# An antibody Fv against methylmalonyl-CoA epimerase, one design at a time

The surface this Fv covers on methylmalonyl-CoA epimerase from an Acidobacteriota bacterium consists of a helix rich in glutamate, the loop after it and the edge of a β-sheet. Every structure and every statement about binding here comes from computational prediction, not from measurement.

Target sequence: MIRALDHVAVAVRRMEERLAFWETLGLRCAETRQVASEGVKVGFLPVAGVRLELLEPTGADSPVAKFLGRRGEGIHHLCLRVDSVAAAVRDLERRGVRIVGGIRDGADGAPITFLHPRDAGGVLIELTEAPAPASGSPQGTRRLAKP

Starting Fv: VH: QVQLQESGPGLVAPSQSLSITCTVSGFSLSLHGVNWVRQPPGKGLEWLGMILSGGITGYNSALKSRLSISKDNSKSQVFLKMNSLHTDDTARYYCAREFYESFAYWGQGTTVTVSS VL: DIVLTQSPASLSASVGETVTITCRASGNIGTNLAWYQQKQGKSPQLLVYYASILVDGVPSRFSGSGSGTQYSLKINSLQPDDFGSYYCQHDDWTTTFGGGTKLEIK

Here is the predicted structure of the unmutated complex.
């Protein structure tokens, strides 16, 4: 079912300040992307075939701004890659795992869903699958799933 | 659109110093690192060094004693300085933006000739 | 310090042929290897990063493969526009390039 850890998303107040810290650990920003529809700026930091994503809100209405107001900076969510989100949802619901918000298209067109954080001890978990036309490498970049 | 453009002196005498400016647009130097690469006429690519978004620098160990890389984020400029020039420093000098441990965006380069 | 050794240093081929260029690393670098094309008088252009990921817009007749210490760039069905020099590159805080491979029309 689970094929990989796709990314860890971290809510940050100022990406520039947080990037300086991550650079002291030897990580580097591979790319940035502004996602106006979700009110975030995203910095992509590869870590041995997994991606760290720094999420900076671009406005007060951003879900990331709300997260920052309630919890401060920190891990926003984990994203796990599956072969099929639809199949994973059916199997997980049969096993009693609560799915939140149904299945919907992620920002890069791949299906996504969320697992209720109470089932994971307070951790927000996203499931995604690779877009059908994209072929990934064993390591490297997938298109960003939007927060 | 990401663009980088090098500006240098063209002709420099041996034993003097080289200064090259990389002017960037379409991205922020506070979020992206920049690298310097040179290519002598008819020869391969040689990495010189880098400056990361937070200001950390790294240099080619063979050239480190002669190199200095700095930047001004507000002017969107990265600076390469090389001291004690030799005729072997004749090359085309490029700046390039980092992309997943590689260089996807390059300037067109500027040629520097070291000759008396 | 990692050294990249490209082979062959030069290669002649005809339009329509398939060629393979190799890059050998002096130590294990995993998949952390990139390939560039440079046409005469132009800046290098990134073709492949992380050994096998093709840059958007690069023709699918290009492919990269390898891991550990051995890497290949394969060009299927050569086109006139593919002739030029090719470089491999590794980045581990500092960067090194291979010596290059010149691909010439036969």
């Amino acid at each position: 079912m689970i094929r990989a850890l796709d990314h860890v998303a971290v809510a940050v107040r100022r990406m520039e300040e947080r990037l300086a810290f991550w650079e002291t650990l030897g990580l580097r920003c591979a790319e940035t992307r502004q996602v106006a529809s979700e009110g975030v700026k995203v910095g992509f930091l590869p870590v041995a075939g997994v991606r760290l994503e720094l999420l900076e809100p671009t406005g007060a209405d951003s879900p990331v701004a709300k997260f920052l107001g309630r919890r401060g900076e920190g891990i926003h969510h984990l994203c796990l890659r599956v072969d099929s989100v639809a199949a994973a949802v059916r199997d997980l619901e049969r096993r009693g795992v609560r799915i939140v918000g149904g299945i919907r298209d992620g920002a890069d067109g791949a299906p996504i869903t969320f697992l209720h954080p109470r089932d994971a001890g307070g951790v927000l978990i996203e499931l995604t699958e690779a877009p059908a036309p994209a072929s990934g490498s064993p390591q490297g970049t997938r298109r960003l799933a939007k927060p | 659109q990401v663009q980088l453009q090098e500006s240098g002196p063209g002709l420099v005498a041996p034993s003097q110093s080289l200064s090259i400016t990389c002017t960037v647009s379409g991205f922020s130097l506070s979020l992206h690192g920049v690298n310097w690469v040179r290519q002598p006429p008819g020869k391969g690519l040689e990495w010189l060094g880098m400056i990361l978004s937070g200001g950390i620098t790294g240099y080619n160990s063979a050239l480190k004693s002669r190199l200095s890389i700095s930047k001004d984020n507000s002017k969107s400029q990265v600076f390469l300085k090389m001291n004690s020039l030799h005729t072997d420093d004749t090359a085309r000098y490029y700046c390039a933006r980092e992309f997943y441990e590689s260089f996807a965006y390059w300037g067109q380069g500027t040629t520097v000739t070291v000759s008396s | 310090d990692i050294v990249l050794t490209q082979s062959p240093a030069s290669l002649s081929a005809s339009v329509g042929e398939t060629v393979t260029i190799t890059c050998r690393a002096s130590g294990n670098i995993g998949t952390n290897l990139a390939w560039y094309q440079q046409k005469q008088g132009k800046s290098p252009q990134l073709l492949v990063y992380y050994a096998s990921i093709l840059v958007d817009g690069v023709p699918s007749r290009f492919s990269g493969s390898g891991s550990g210490t051995q890497y290949s760039l394969k060009i299927n069905s050569l086109q006139p526009d593919d002739f030029g020099s090719y470089y491999c590159q590794h980045d581990d805080w500092t960067t090194t390039f291979g010596g290059g491979t010149k691909l010439e029309i036969k």

Numbering runs sequentially along each chain, without an antibody scheme. Binder residues are marked VH or VL. Each design is compared with the parent, the best design up to that point.

## The helix and the following loop

The first design is VH Leu31Phe/VL Asp56Gln. VH Leu31 nestles among target Met15, Glu16, Leu19 and Thr32, while VL Asp56 has no stable contact. The design ranks worse. The phenylalanine keeps those neighbors and reaches target Lys41, and VL Gln56 stays out of contact. The ring may be too bulky here, though the paired substitution leaves that uncertain.

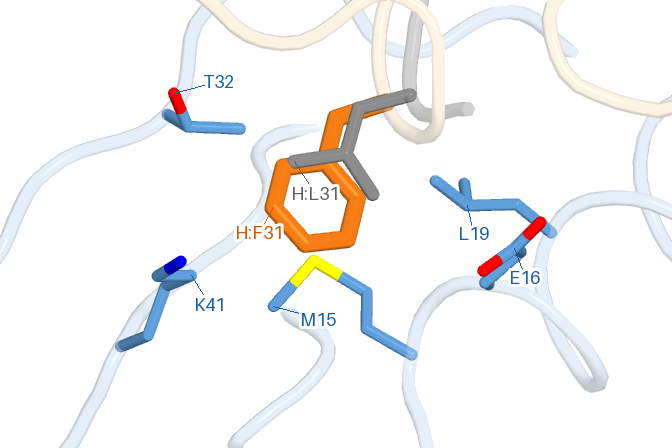
VH Leu31Phe beside target Met15, Glu16, Leu19, Thr32 and Lys41, with the old side chain gray, the new one orange and the target's residues blue. These views use one predicted model apiece and draw its polar contacts as dashes; only those that persist from model to model count as bonds in the text.

In VH Ser53His/VL Trp93Leu, the serine being replaced hydrogen-bonds to target Glu23 through both backbone and side chain, and the tryptophan rests on target Gly26. Predicted affinity is far lower, and the model cannot place the Fv reliably. Histidine plausibly fails to fit where a small hydroxyl meets the carboxylate, but the leucine may share the blame.

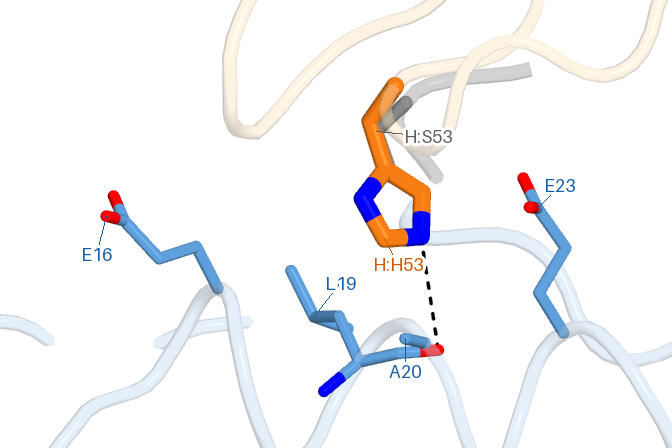
VH Ser53His with target Glu16, Leu19, Ala20 and Glu23.

Next is VH Ser30Asn/Phe99Met. VH Ser30 hydrogen-bonds to target Glu16, and VH Phe99 only grazes target Ala30 and Glu31. The ranking is essentially unchanged. Both new residues reproduce the old contacts, as suits a polar-for-polar and a hydrophobic-for-hydrophobic exchange. Elsewhere, new contacts with target Cys29 and Arg28 accompany lost salt bridges to Glu31 and Arg28. The parent stays.

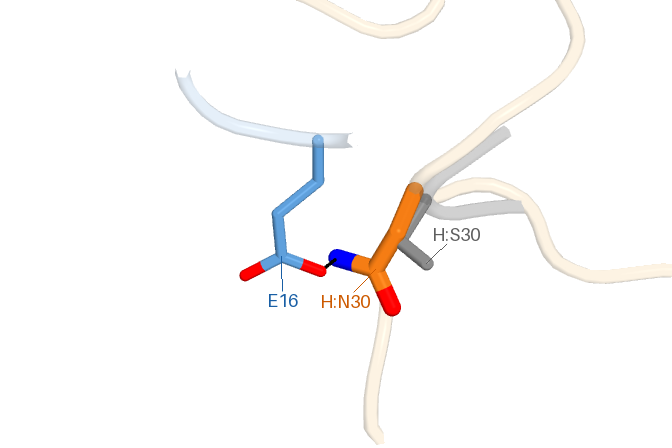
VH Ser30Asn next to target Glu16.

VH Ser30Tyr/VL Trp93Gln changes the residues on target Glu16 and Gly26. This design ranks better and becomes the parent. The Fv shifts, VH Tyr30 lies against Glu16 without the hydrogen bond, and VL Gln93 hydrogen-bonds to the Gly26 backbone. An amide is a sensible partner for exposed loop backbone, although neither substitution is tested alone.

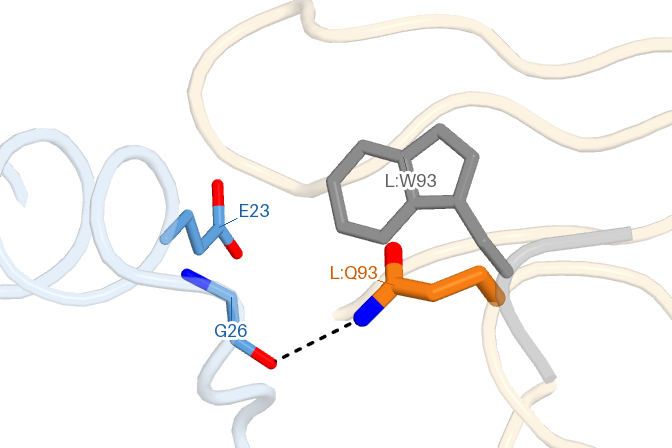
VL Trp93Gln with target Glu23 and Gly26.

## CDR-H3 and the sheet edge

VH Leu31Thr/Leu52Ser/Phe99Asn/Tyr100His alters all three VH loops. In the parent, VH Leu31 sits by target Met15 and Leu19, VH Leu52 lies across target Glu23 and Arg28, VH Phe99 skims the strand, and VH Tyr100 covers target Ala30, Glu31, Pro46 and Leu144. The combination is computed to be highly unfavorable, with no dependable binding geometry. Every replacement is smaller and more polar, so lost hydrophobic burial is a likely cause.

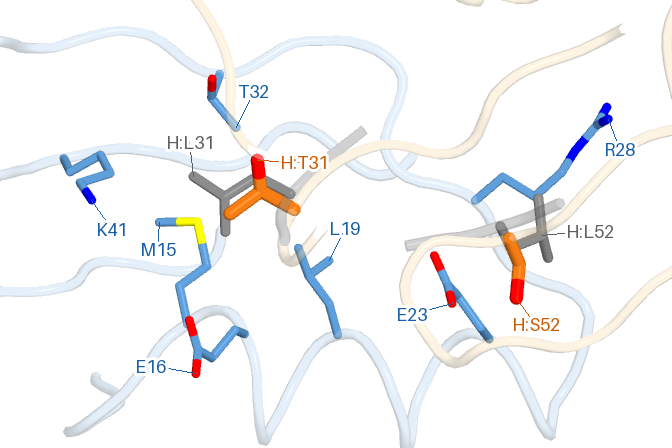
VH Leu31Thr/Leu52Ser laid onto the parent's pose, near target Met15, Glu16, Leu19, Glu23 and Arg28.

VH Phe99Asp changes only the residue that brushes target Ala30 and Glu31. It ranks far worse, and no trustworthy pose emerges. Such slight contact cannot explain so large an effect. Since methionine was tolerated, hydrophobic bulk here may support the CDR-H3 loop, and aspartate could also be repelled by Glu31.

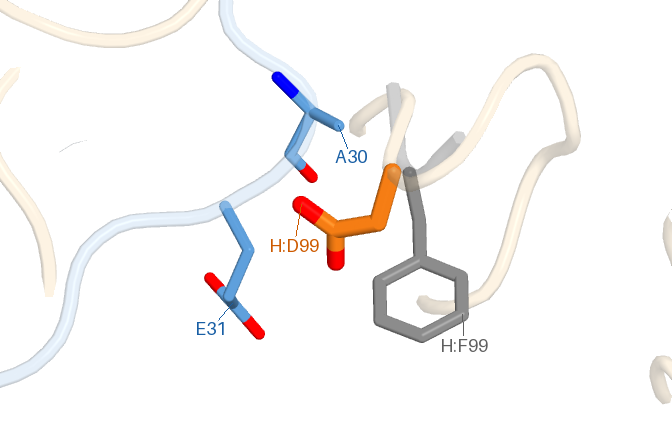
VH Phe99Asp laid onto the parent's pose, with target Ala30 and Glu31.

With VH Tyr100Trp, the change falls on the ring over target Ala30, Glu31, Pro46 and Leu144. Predicted affinity is higher, and the tryptophan is carried forward. In a shifted pose, it leaves Leu144, reaches target Phe44 and Arg51, and forms a backbone-to-backbone hydrogen bond with Ala30. The broader indole probably covers the sheet more completely, enough to outweigh the lost salt bridge between VH Glu101 and target Arg28.

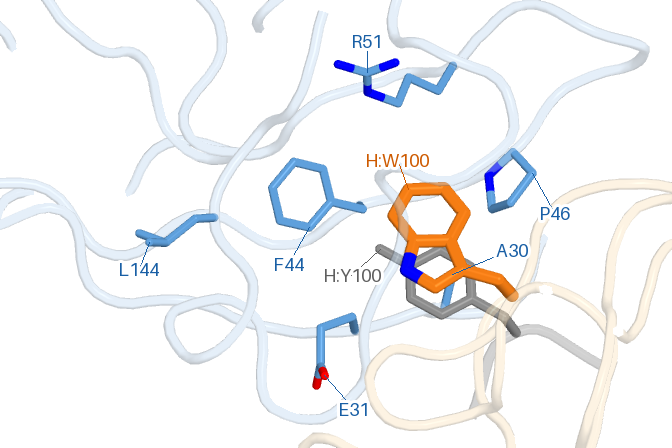
VH Tyr100Trp among target Ala30, Glu31, Phe44, Pro46, Arg51 and Leu144.

## The rim and the target's C-terminal tail

The next design is VH Leu31Thr/Ile56Ser/Phe99Asn with VL Val55Leu. VH Leu31 now touches target Met15, Glu16 and Thr32, and VH Ile56 meets target Glu23 and Thr24. VH Phe99 lies against Ser137 and Pro138 in the target's tail, which VL Val55 just brushes. Predicted affinity drops steeply, and the placement becomes uncertain. Hydrophobic VH residues have again turned small and polar, which may be the cause, but no single substitution can be blamed.

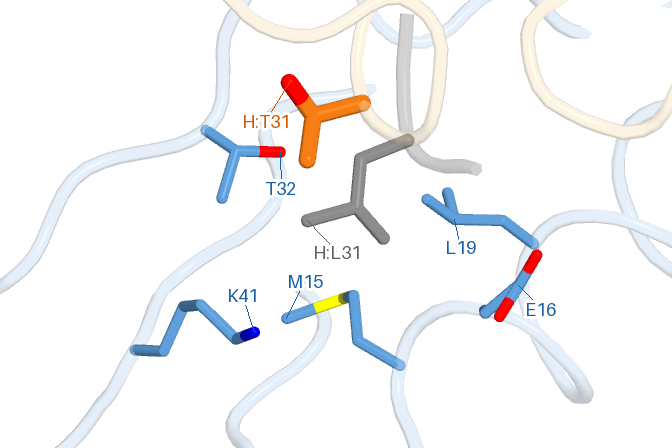
VH Leu31Thr with target Met15, Glu16, Leu19, Thr32 and Lys41.

VH Ile56Thr/Phe99Tyr with VL Tyr49Phe/Tyr50Asp revisits those VH contacts on the helix and tail. VL Tyr49 touches target Gly136 and hydrogen-bonds to the Ser137 backbone, while VL Tyr50 grazes target Pro46. The result ranks far worse. The Fv shifts, VH Thr56 and both new VL residues lack stable contacts, and VH Tyr99 moves to target Pro147. VH Trp100 also loses its bond to target Ala30. New contacts farther along the tail apparently do not compensate.

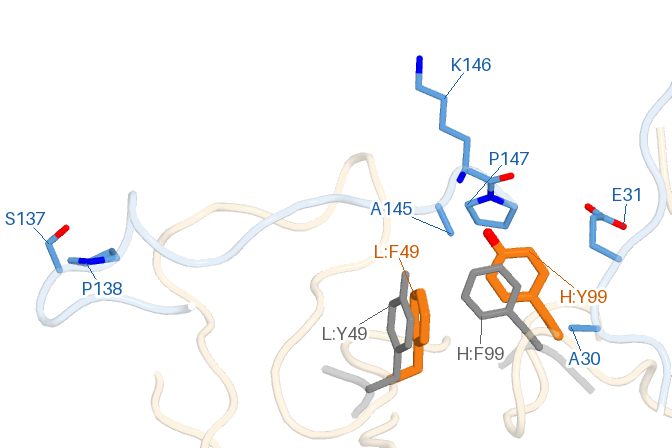
VH Phe99Tyr and VL Tyr49Phe with target Ala30, Glu31, Ser137, Pro138 and Pro147.

VH Tyr30Thr replaces the ring resting on target Glu16. Predicted affinity holds about level, so the tyrosine stays. Threonine keeps the contact and restores a hydrogen bond to Glu16, while the backbone bond between VH Trp100 and target Ala30 disappears. This position does not seem to need an aromatic residue.

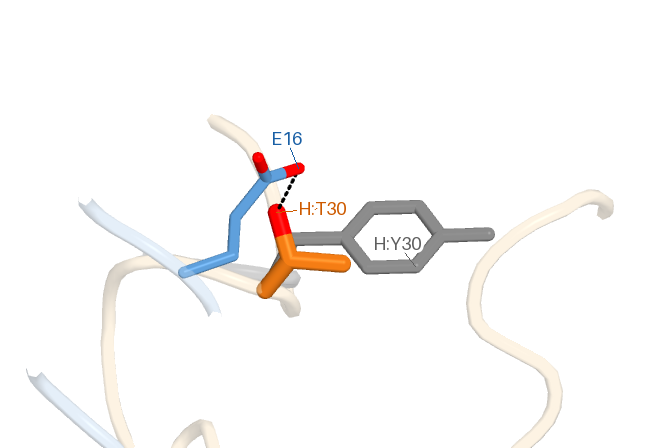
VH Tyr30Thr beside target Glu16.

## The strand and target Arg28

Now consider VH Leu31Ile/His32Tyr with VL Asp91Ser/Asp92Ser. VH Leu31 contacts target Met15, Glu16 and Thr32, and VH His32 lies along target Glu31 and Thr32, hydrogen-bonding to the latter. VL Asp91 forms a salt bridge with target Arg28, and VL Asp92 bonds to that arginine through its backbone. The set is computed to be favorable and makes the new parent.

VH Ile31 trades Thr32 for target Leu19 and Cys29, and VH Tyr32 adds a hydrogen bond to the Thr32 backbone. Both VL serines hydrogen-bond to Arg28, VL Ser92 still through its backbone. VH Trp100 gains a hydrogen bond to Glu31, while VH Arg97 loses its salt bridge there. A closer fit along the helix and strand may explain the gain, but the credit belongs to the group.

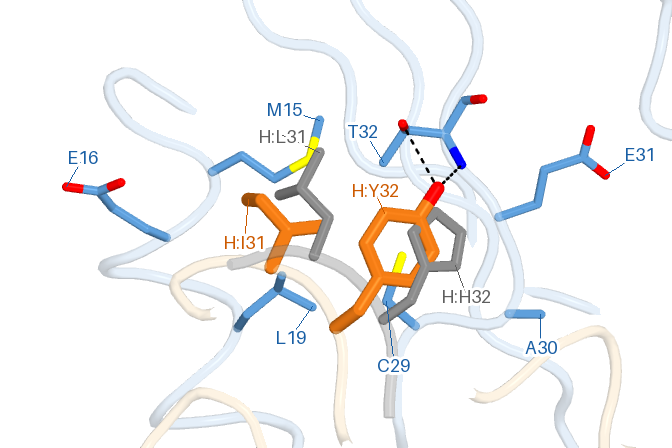
VH Leu31Ile/His32Tyr with target Met15, Glu16, Leu19, Cys29, Glu31 and Thr32.

VH Trp100Ile/VL Tyr49Phe replaces the indole spanning the sheet from target Ala30 to Arg51, along with a framework tyrosine that no longer has a stable contact. This pair ranks far worse and yields no reliable complex. Losing the indole is the likelier cause, since isoleucine offers neither its flat surface nor its hydrogen-bond donor.

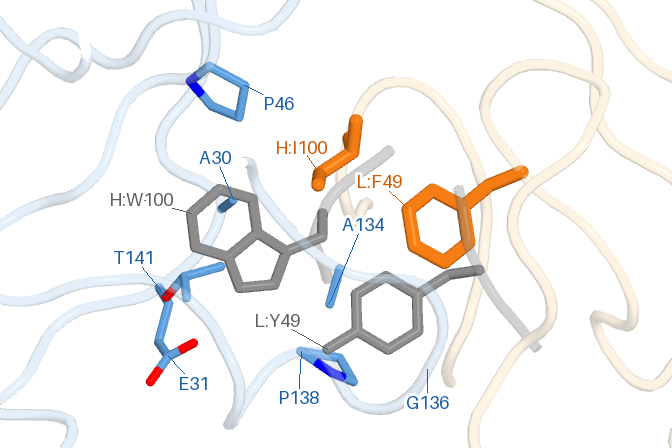
VH Trp100Ile and VL Tyr49Phe near target Ala30, Glu31, Pro46, Gly136 and Pro138.

In VH Tyr32Glu/Gly55Phe with VL Tyr49Phe/Ser91Arg, the outgoing VH Tyr32 grips target Glu31 and Thr32, and VL Ser91 bonds to target Arg28. VH Gly55 skims target Glu23, and VL Tyr49 is free. Predicted affinity is much lower. VH Glu32 keeps only faint contact with the strand, neither phenylalanine engages, and VL Arg91 sits against Arg28. VL Gln93 also loses its bond to target Gly26. Like-charge repulsion near Arg28, and perhaps near Glu31, probably adds to the cost of the lost hydrogen bonds.

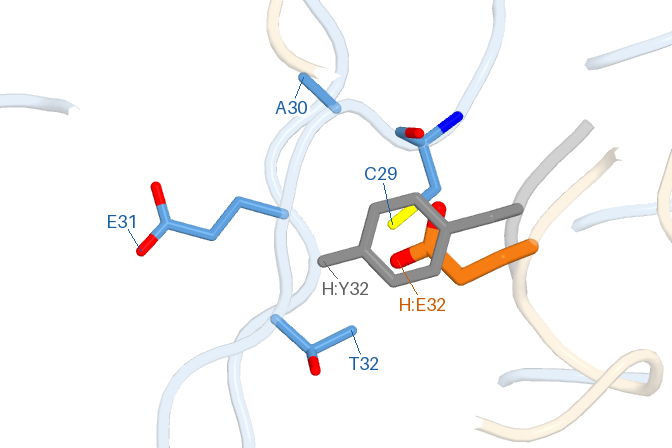
VH Tyr32Glu with target Cys29, Ala30, Glu31 and Thr32.

Then comes VH Leu52Arg/Ile56Met/Phe99Trp with VL Ser91Asp. VH Leu52 and Ile56 flank target Glu23, reaching target Arg28 and Thr24 respectively. VH Phe99 again only grazes the strand, and VL Ser91 bonds to Arg28. The design is computed to be unfavorable. VH Arg52 brings positive charge close to Arg28, VH Met56 loses Thr24, and VH Trp99 touches target Pro138. VH Tyr32 also loses a hydrogen bond to target Thr32. VL Asp91 and VH Glu101 regain salt bridges to Arg28, but these apparently cannot offset the repulsion and lost contacts.

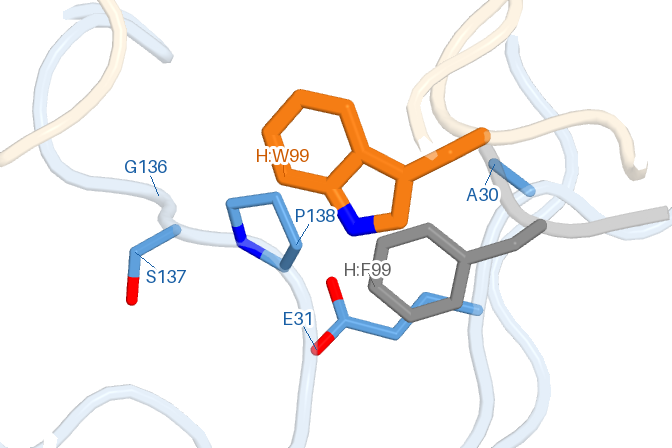
VH Phe99Trp with target Ala30, Glu31, Gly136, Ser137 and Pro138.

## The aromatic residues over the sheet

VH Tyr32His/Trp100Tyr restores the starting residues at the positions bonded to target Thr32 and Glu31. It ranks worse. The pose shifts, VH His32 retains only contact with Glu31, and VH Tyr100 misses target Phe44 and Arg51 as well as the Glu31 hydrogen bond. This agrees with the earlier preference for tryptophan, but does not isolate the value of VH Tyr32.

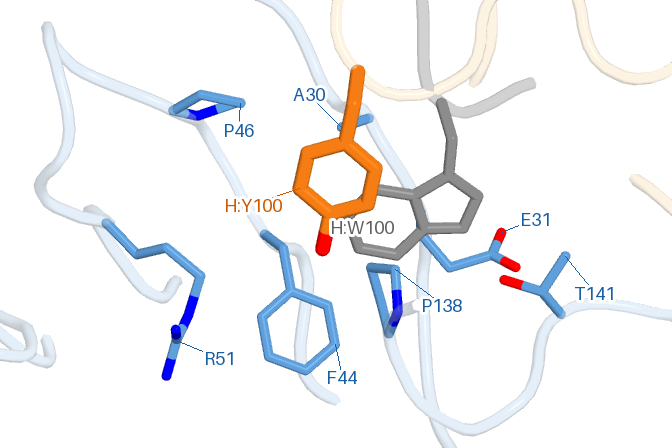
VH Trp100Tyr with target Ala30, Glu31, Phe44, Pro46 and Arg51.

VH Trp100His changes only the ring that covers target Ala30, Glu31, Phe44, Pro46 and Arg51. Predicted affinity is lower. Histidine still hydrogen-bonds to Glu31 and makes the backbone bond with Ala30, yet it no longer reaches Phe44, Pro46 or Arg51. Broad coverage of the sheet therefore seems to matter more than these hydrogen bonds.

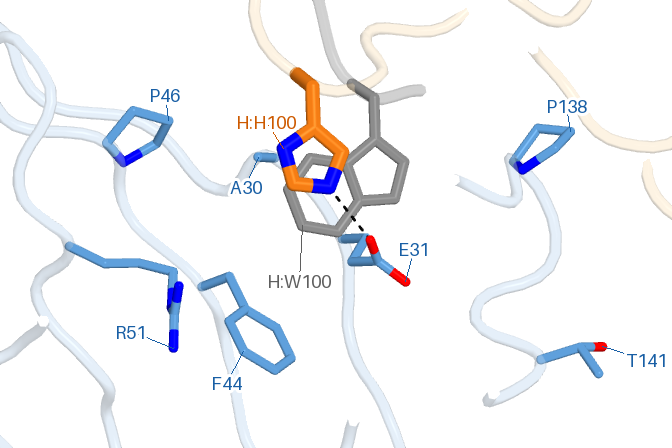
VH Trp100His with target Ala30, Glu31, Phe44, Pro46 and Arg51.

## What the predictions favor on this surface

The best design carries VH Ser30Tyr/Leu31Ile/His32Tyr/Tyr100Trp and VL Asp91Ser/Asp92Ser/Trp93Gln. It ranks far better than the starting Fv, and its interface is predicted with confidence.

Final Fv: VH: QVQLQESGPGLVAPSQSLSITCTVSGFSLYIYGVNWVRQPPGKGLEWLGMILSGGITGYNSALKSRLSISKDNSKSQVFLKMNSLHTDDTARYYCAREFWESFAYWGQGTTVTVSS VL: DIVLTQSPASLSASVGETVTITCRASGNIGTNLAWYQQKQGKSPQLLVYYASILVDGVPSRFSGSGSGTQYSLKINSLQPDDFGSYYCQHSSQTTTFGGGTKLEIK

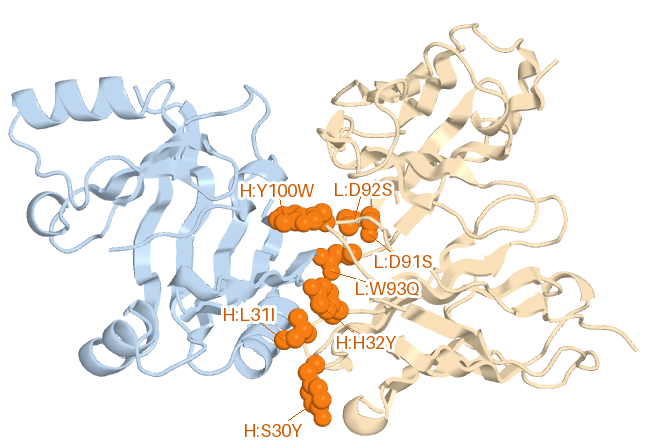
The whole final complex, with the target pale blue, the binder pale orange and the side chains that differ from the start as orange spheres.

The clearest predicted preference is for a large aromatic at VH 100, where tryptophan covers the target's sheet and outranks both tyrosine and histidine. Beside it, the favored arrangement has VH Tyr32 bonding to target Thr32 and an aliphatic residue at VH 31 against target Met15 and Leu19, though these gains come from a combined design. VH 30 tolerates several side chains.

At target Glu23, the best models keep the hydrogen bonds of VH Ser53 and Gly54, flanked by hydrophobic VH Leu52 and Ile56. Target Arg28 pairs with VH Glu98 and accepts neutral hydrogen bonds from VL Ser91 and Ser92, while VL Gln93 meets the backbone of target Gly26.

The predictions argue against positive charge near Arg28, acidic residues near Glu31 and small polar replacements for the hydrophobic VH positions. That includes VH Phe99, which appears to matter despite little direct contact. Contacts with the target's tail come and go, so the predictions favor building on the helix, loop and sheet edge.